# A Strand, a Helix and a Ridge of Apolar Side Chains: Recognition of a Luciferase-like Domain

The target is a luciferase-like domain-containing protein from Pseudomonadota. The site on it poses a mixed chemical problem. One part is a β-strand whose backbone can pair with a strand from a partner. Beside it lies an apolar surface formed by helix and strand residues, interrupted by a lysine, and at one end is a polar loop rich in glutamine. A binder must satisfy the backbone, cover the greasy surface and still respect the charges.

The binder is a 66-residue minibinder. Each variant below was built on the best design so far, called the reference. Nothing here was measured: the structures were modelled, and effects on binding were judged from a model's scoring of the interface.

Target sequence: MKVGLFVTNQQYLSTDMVSALDDQIAMVHPIRDKGWDSLFSGQHYLNEGNNQQLQIVPLLARLIPEAGEMTVGMGILLLNLHNPVYTAETVATLDVLARGNFIFGVGLGYRDVEFDAFGVPKGQRAKRFVEYLDLVKRLWTEESVTHHSETCHLDNVHMNLRPVQRPFRRSGSRPTTTALSNGQPT

Starting binder sequence: MINRVIISITPDDGEPEIFVVDLETGEAGPYEDDDGNEYHVDEIPPEVKEVIDKLVKINLKALLNQ

Predicted structure:
């Protein structure tokens, strides 16, 4: 039997967020001590209504040392909102922190306010997703990357930092437990 | 999904059961994904319920500090 936890990390506006962080850290310990298999959280920007949320990258970096042997991952990163060099470097770093046990779960996003704020045309989200996923994988694996499009210009670049996972087989795929956490297909 | 967690339980040779726990009440309910598919749990194993109770207790402490 495998058991996974997804922490939504969504809090009322009245919540003291330092206390909420302390509690999220504390919640990792009983699941680790019981030998649960995985821990995930999700990503939103510009939450609406009575809802505030910590950003996924700093949060997971803080939770990884608490997780022991548990798999830690993204369910999901909004891939097409971020520059692929930023994503490739950030995820490689998280995989180092996780000692090769990180899950790179990605998705398209759906909230108009996020696409508007990031200057990403919502009608291009699928095209950008495919482009950026390919570039991230190429940056992790190829000796030199050259790519020129409307959104990204790389000319004979080499990324020195690589993920600990080699080959990195969990990129672009939706792990069964991760995919169900946010209900977002990758 | 404020003050909630999603739990998946995958049997060794079966399909995953996925459900939501309200950390304010300790109540379990169905999970609906973005495609409208519903998931549920028939019976929460006692070893999982024990952990859920600890998570609820941690969250209740945070609510009292607000």
């Amino acid at each position: 039997m495998k058991v996974g936890l997804f922490v939504t990390n969504q809090q009322y506006l009245s919540t003291d967020m330092v206390s909420a962080l302390d509690d999220q850290i504390a919640m990792v310990h009983p699941i680790r001590d019981k030998g649960w298999d995985s821990l995930f959280s999700g990503q939103h920007y510009l939450n609406e209504g009575n809802n505030q949320q910590l950003q996924i990258v700093p949060l997971l970096a803080r939770l990884i040392p608490e997780a022991g042997e548990m798999t830690v991952g993204m369910g999901i990163l909004l891939l097409n909102l971020h520059n692929p060099v930023y994503t490739a470097e950030t995820v490689a770093t998280l995989d180092v922190l996780a000692r090769g046990n990180f899950i790179f779960g990605v998705g398209l996003g759906y909230r108009d306010v996020e696409f508007d704020a990031f200057g990403v045309p919502k009608g291009q989200r699928a095209k950008r997703f495919v482009e950026y996923l390919d570039l991230v994988k190429r940056l992790w694996t190829e000796e030199s990357v050259t790519h020129h499009s409307e959104t990204c210009h790389l000319d004979n670049v080499h990324m020195n930092l690589r993920p600990v996972q080699r080959p990195f087989r969990r990129s672009g795929s939706r792990p069964t437990t991760t995919a169900l956490s946010n209900g977002q297909p990758t | 999904m404020i003050n909630r967690v999603i739990i998946s339980i995958t049997p060794d040779d079966g399909e995953p059961e996925i459900f939501v726990v309200d950390l304010e009440t300790g109540e379990a309910g169905p999970y609906e994904d973005d495609d409208g598919n519903e998931y549920h749990v028939d019976e929460i194993p006692p070893e999982v319920k024990e952990v859920i109770d600890k998570l609820v207790k941690i969250n209740l402490k945070a609510l009292l500090n607000q």

In the starting model, the binder's first strand (R4 to T10) paired with the target's strand K2 to V7. Its long helix lay over the target's M27, P30, I31 and W36, and the binder's E50 formed a salt bridge with the target's K34.

## The start of the helix and its apolar face

The first variant carried two substitutions, D34E in a loop and E47I at the start of the helix. It was predicted to diminish binding greatly, so the reference stayed as it was. D34 had made only slight contact with the target's Y110, and E34 made none that lasted. E47 had rested against the target's M1, a contact that became marginal with I47. The binder's N-terminus also lost backbone hydrogen bonds to the target's Q10. That loosening probably contributed, but the pair cannot be separated.

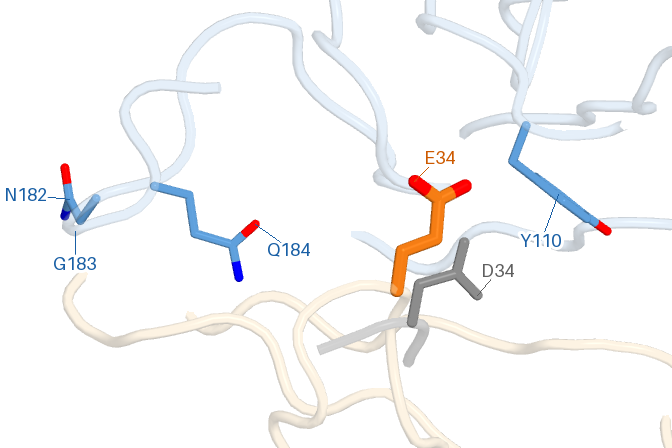
Close-up of D34E, with the old side chain in gray, the new one in orange and the target's Y110, N182, G183 and Q184 in blue. Dashes in these pictures mark polar contacts in a single prediction; only those that persist from model to model count as bonds in the text.

Next came D12M, V51Q, I58Y and N59V together. Predicted affinity decreased sharply, and the variant was dropped. In the reference, V51 covered the target's P30, I31, K34 and W36, while I58 sat against D23, A26 and M27. D12 hydrogen-bonded to the backbone of the target's M1, and N59 lightly touched M27. The model could not place the variant reliably, so its new contacts cannot be read. One plausible contributor is V51Q, which brings a polar amide to a largely apolar surface.

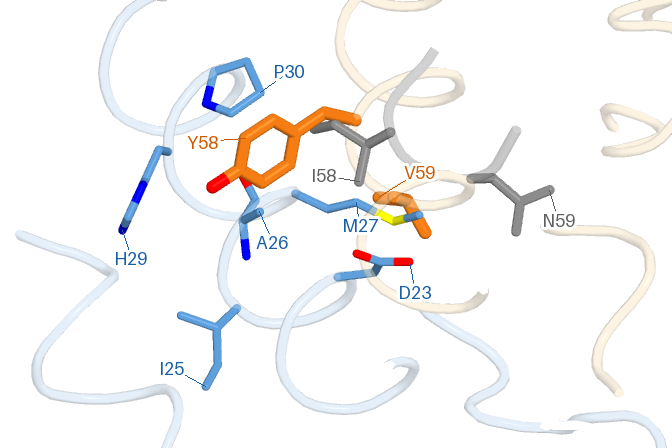
Close-up of I58Y and N59V, laid onto the earlier design's pose, near the target's D23, I25, A26, M27, H29 and P30.

## The N-terminus and the outlying loops

The single substitution I2P followed, in the loop leading into the first strand. It was predicted to boost binding and became the new reference. P2 kept the contacts I2 had made with the target's Q10, Q11 and Y12, but gave up N51, and the neighbouring M1 of the binder lost a backbone hydrogen bond to the target's T8. The contacts therefore do not explain the gain. Proline's rigidity, which leaves less freedom to lose on binding, may be part of it.

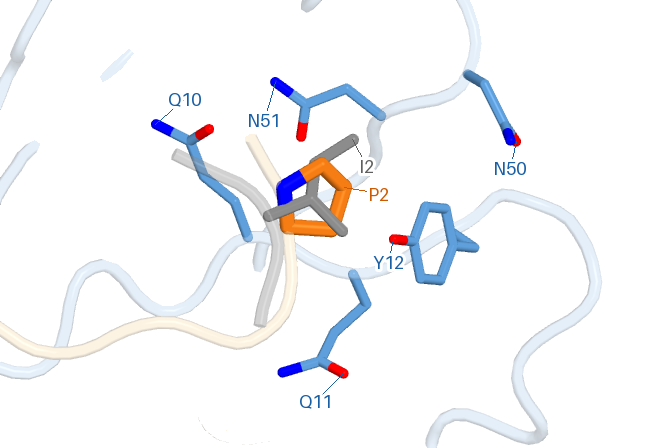
Close-up of I2P beside the target's Q10, Q11, Y12, N50 and N51.

Two loop substitutions, P16E and E24V, were then combined. Predicted affinity increased again, and both were carried forward. Neither P16 nor E16 had a steady partner on the target. E24 had hydrogen-bonded to the target's Y12 and lain against it, whereas V24 touched nothing consistently. Backbone hydrogen bonds from the binder's N3 and A62 were lost as well. Nothing in these contacts accounts for the improvement, and neither substitution can be credited alone.

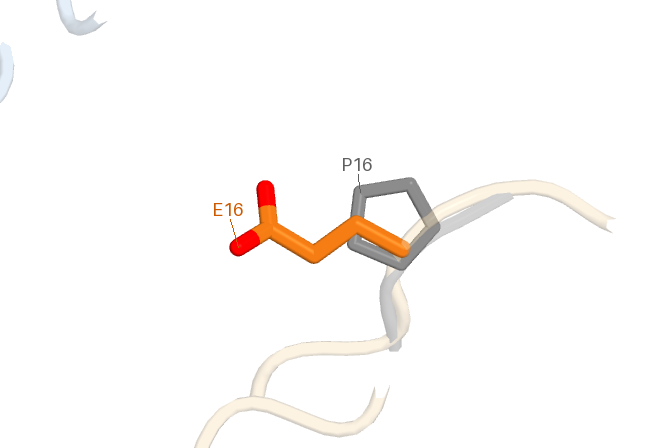
Close-up of P16E, with no target residue close enough to be drawn.

## The first strand and its surroundings

The following variant joined M1D, I7V, E38I and L64A. It was predicted to boost binding, and all four substitutions entered the reference. D1 preserved the backbone hydrogen bond to the target's Q10, and V7, though smaller than isoleucine, still covered the target's W36. Positions 38 and 64 had no steady target contact before or after. Elsewhere, L55 on the binder's helix gained contact with the target's P30 and I31, while P2 lost Q10. The added apolar contact at L55 may explain part of the gain, but its cause among the four is unknown.

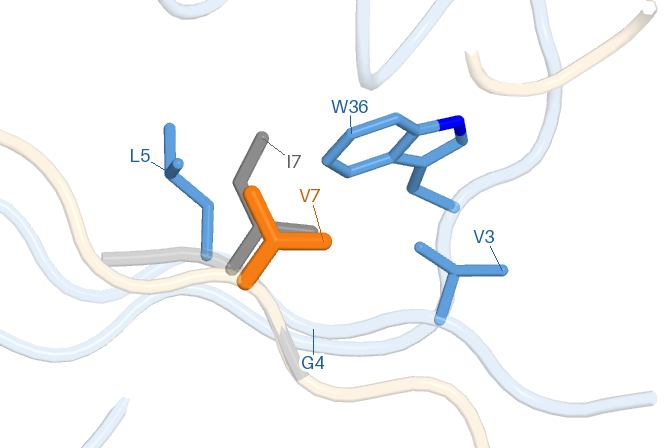
Close-up of I7V, with the target's V3, G4, L5 and W36.

I6A, P11A, E16R and A62V were introduced together next. This variant was predicted to diminish binding, and the reference was kept. I6 lies mid-strand, where its backbone pairs with the target's F6 and its side chain covers F6 and L180. A6 kept the pairing but lost the side-chain contact. R16 gained a hydrogen bond to the backbone of the target's T177, V62 stayed against D23, and A11 lost a slight touch on M1. The apolar contact missing at position 6 is a likely contributor.

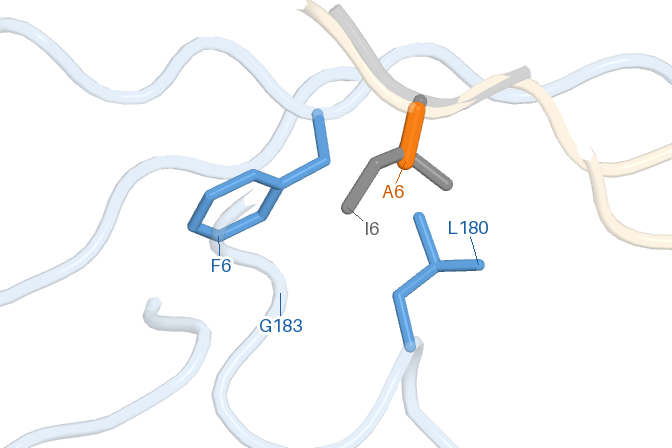
Close-up of I6A, with the target's F6, L180 and G183.

Another four-part variant held P2D, I6V, D12G and I58L. Predicted affinity decreased greatly, leaving the reference unchanged. D2 lost the contacts with the target's Q11 and Y12, keeping only a light one with Q10. V6 retained both the backbone pairing and the side-chain contacts of I6. G12, without a side chain, could no longer hydrogen-bond to the backbone of the target's M1, and L58 held P30 but lost A26 and M27. The reduced packing at positions 2 and 58 probably mattered, though their shares are unknown.

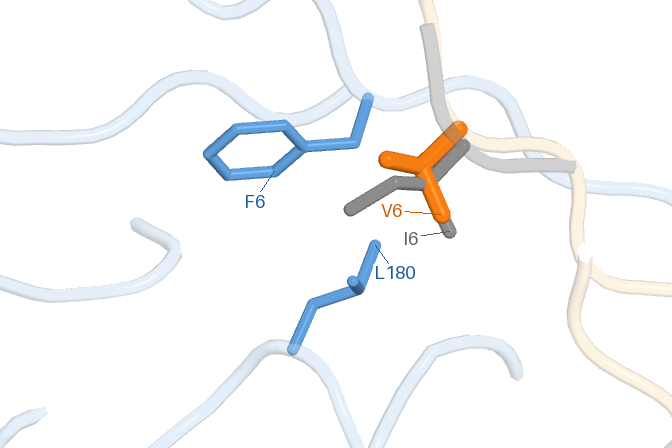
Close-up of I6V, with the target's F6 and L180.

## The rim and the buried helix positions

Four scattered positions changed next: E16H, Y31W, V48D and Q66F. The variant was predicted to diminish binding by a large margin and was not adopted. Two of the new aromatics found partners, W31 on the target's P175 and F66 on T15, while H16 found none. On the helix, V48 had covered the target's V3 and W36. D48 hydrogen-bonded to W36 but lost V3, and the salt bridge between the binder's E50 and the target's K34 disappeared, as did E47's contact with M1. A charged side chain in place of valine at this apolar spot is a reasonable suspect.

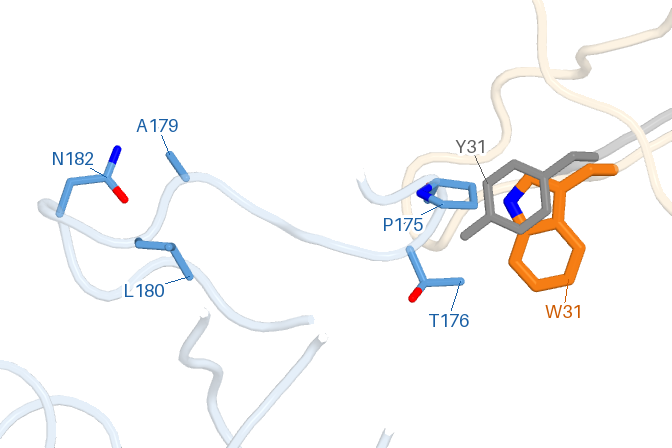
Close-up of Y31W, with the target's P175, T176, A179, L180 and N182.

P11A, I18F, E47V and I58V made up the next variant. Its predicted affinity decreased, so the reference stood. V58 still met the target's A26 and M27 but no longer reached P30, and the binder's N59 lost M27. V47 made only slight contact with M1, A11 made none, and F18 exchanged a faint touch on L180 for one on S173. S8 gained a hydrogen bond to the backbone of the target's G4. Shorter side chains covering less apolar surface may explain the drop, although the substitutions were not tested apart.

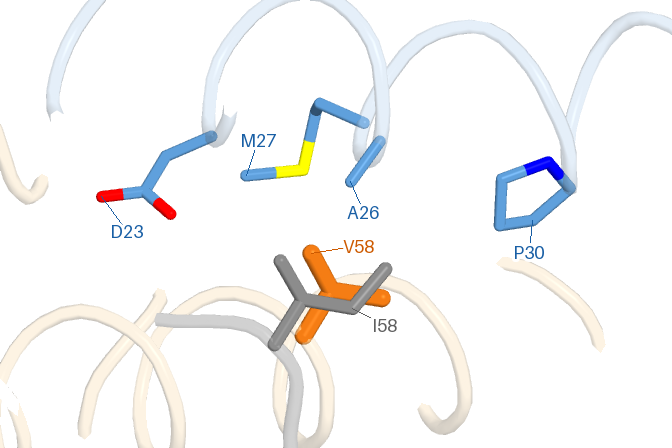
Close-up of I58V, with the target's D23, A26, M27 and P30.

I6L and L55Y were paired in the variant that followed. It was predicted to diminish binding strongly and was set aside. In the reference, I6 covered the target's F6 and L180, and L55 nestled among L5, M27, P30 and I31. No reliable placement emerged for the variant, so its contacts remain unknown. Tyrosine is both larger and more polar than leucine, which suits such an apolar setting poorly, but I6L may also have contributed.

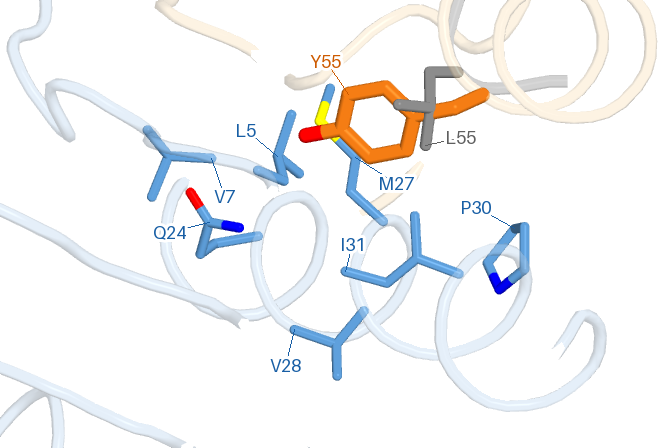
Close-up of L55Y, laid onto the earlier design's pose, near the target's L5, V7, Q24, M27, V28, P30 and I31.

## Loop positions and the centre of the helix

E16W was made alone. It left predicted affinity essentially unchanged and was not carried forward. E16 had grazed the target's T176, and W16 grazed T186 instead, while the binder's S8 gained a hydrogen bond to the backbone of G4. Position 16 appears too peripheral for even a large aromatic to find much surface.

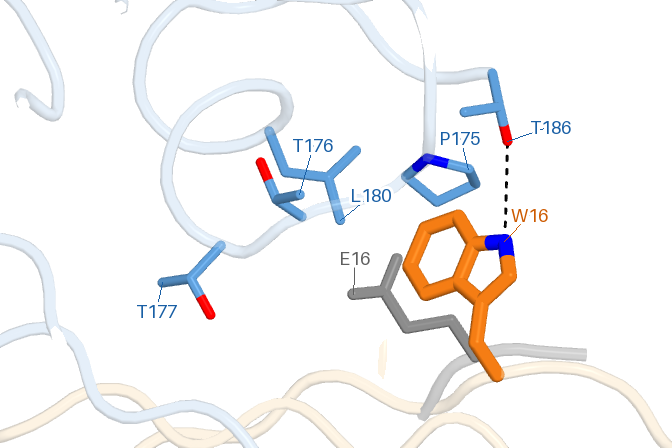
Close-up of E16W, with the target's P175, T176, T177, L180 and T186.

With D13E, another single loop substitution, predicted binding held level, and the reference was retained. Neither side chain had a steady contact with the target. Since the negative charge was also preserved, the small effect is unsurprising.

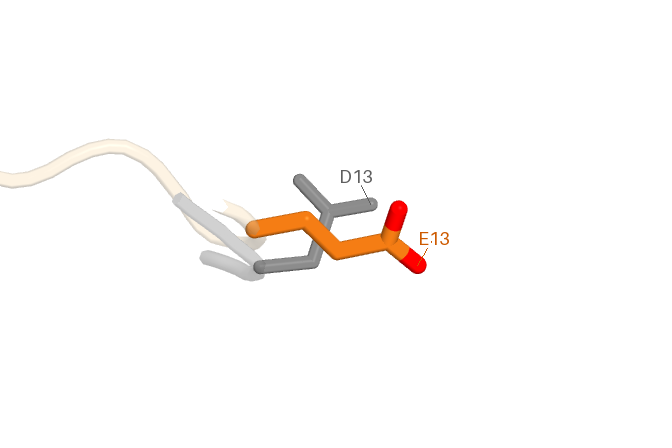
Close-up of D13E, with no target residue close enough to be drawn.

L55W then tested the helix centre by itself. It was predicted to diminish binding severely, and L55 was kept. W55 was hardly short of contacts: it covered the target's L5, M27, I31 and W36 and hydrogen-bonded to the backbone of M27. But it lost P30, and its helix neighbours lost contacts too, I58 with P30, N59 with M27 and A62 with D23. The indole is probably too bulky here, gaining contacts of its own at its neighbours' expense.

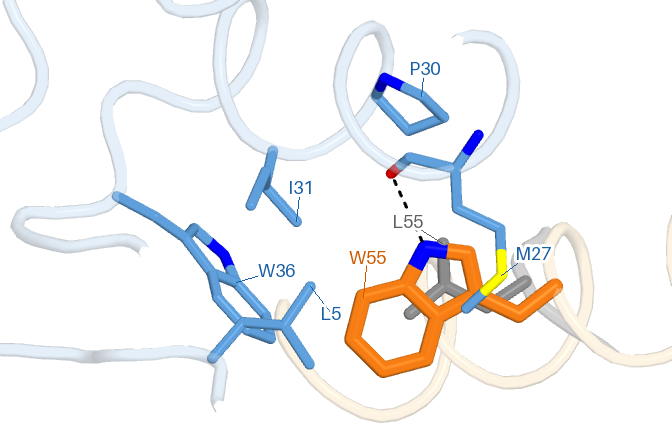
Close-up of L55W, with the target's L5, M27, P30, I31 and W36.

D12K reversed the charge in the loop after the first strand. Predicted affinity barely moved, and the reference remained. D12's hydrogen bond to the backbone of the target's M1 was lost, and K12 made only slight contact with that residue. The hydrogen bond therefore seems to contribute little to predicted binding.

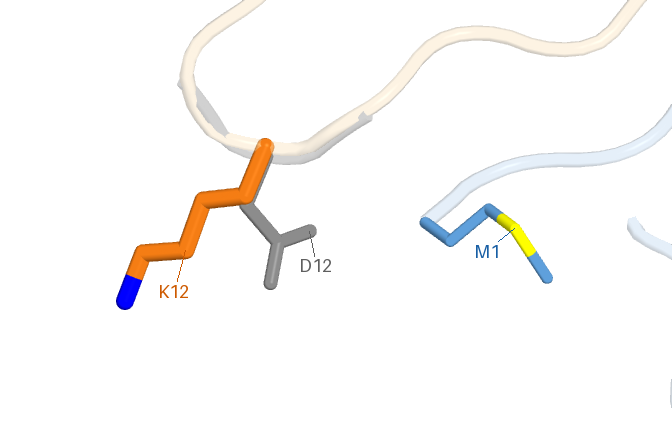
Close-up of D12K, with the target's M1.

## The middle of the strand

I6Y was combined with L23I, in a loop near the helix. The variant was predicted to diminish binding, and neither substitution was kept. Y6 maintained the backbone pairing with the target's F6 and still covered its side chain, but exchanged L180 for T8. I23 only brushed M27, which L23 had held more firmly, while P2 regained Q10. Weaker apolar contact at both positions is a plausible reason.

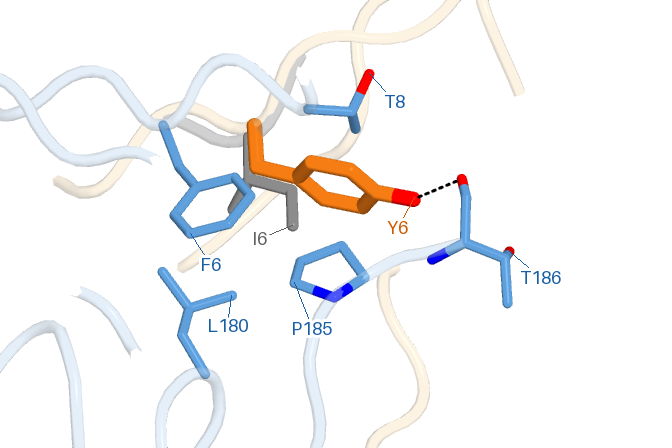
Close-up of I6Y, with the target's F6, T8, L180, P185 and T186.

I6M, made alone, gave no appreciable change in predicted affinity, and I6 stayed in the reference. M6 kept the backbone pairing and the contacts with the target's F6 and L180. Methionine is apolar and of similar size, which probably explains the near equivalence.

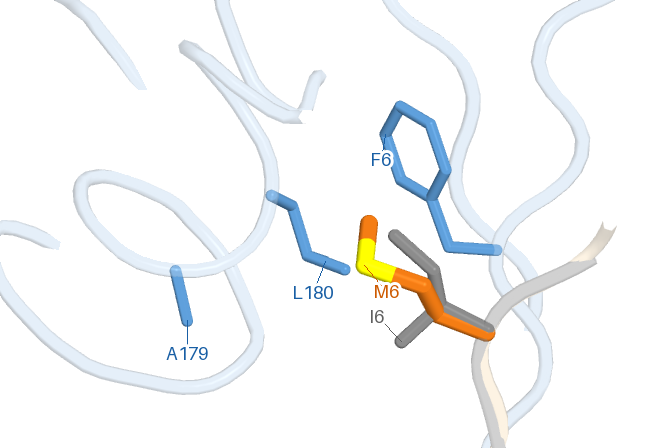
Close-up of I6M, with the target's F6, A179 and L180.

## The assembled interface

The best design overall was the reference formed by I2P, then P16E with E24V, then M1D, I7V, E38I and L64A. Its predicted affinity was far higher than that of the starting design.

Final binder sequence: DPNRVIVSITPDDGEEEIFVVDLVTGEAGPYEDDDGNIYHVDEIPPEVKEVIDKLVKINLKALANQ

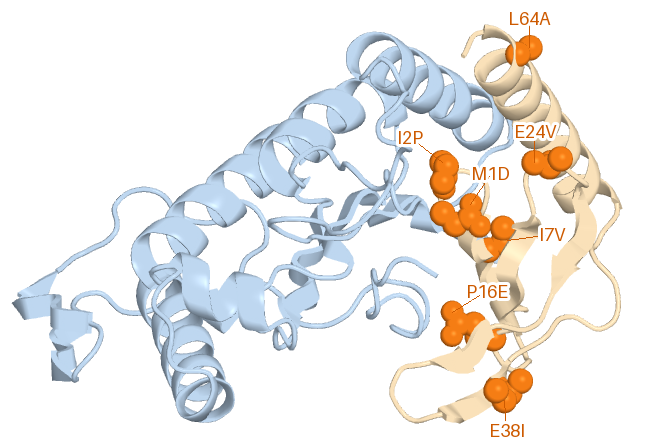
The whole final complex, with the target in pale blue, the binder in pale orange and the side chains that differ from the start as orange spheres.

## What this target wants from a binder

The predictions favor a strand that pairs with the target's K2 to F6 and a helix that covers M27, P30, I31 and W36. At position 6, a medium-sized apolar side chain is the safest choice. Isoleucine and methionine scored alike, while alanine, valine, leucine and tyrosine appeared only in weaker combinations. Position 7 accepts valine against W36.

On the helix, leucine at 55 is the clearest requirement, because tryptophan alone was costly. Valine at 48 and 51 and isoleucine at 58 match their apolar surroundings, and polar or reshaped replacements there are best avoided, though they were tested only in groups. E50 suits the target's K34, and keeping E47 is prudent on similarly shared evidence.

At the N-terminus, proline at position 2 is favored. Positions 12, 13 and 16 tolerated single substitutions, so they offer freedom for other design needs but little predicted gain. The broader lesson is that a new contact has value only if its neighbours keep theirs.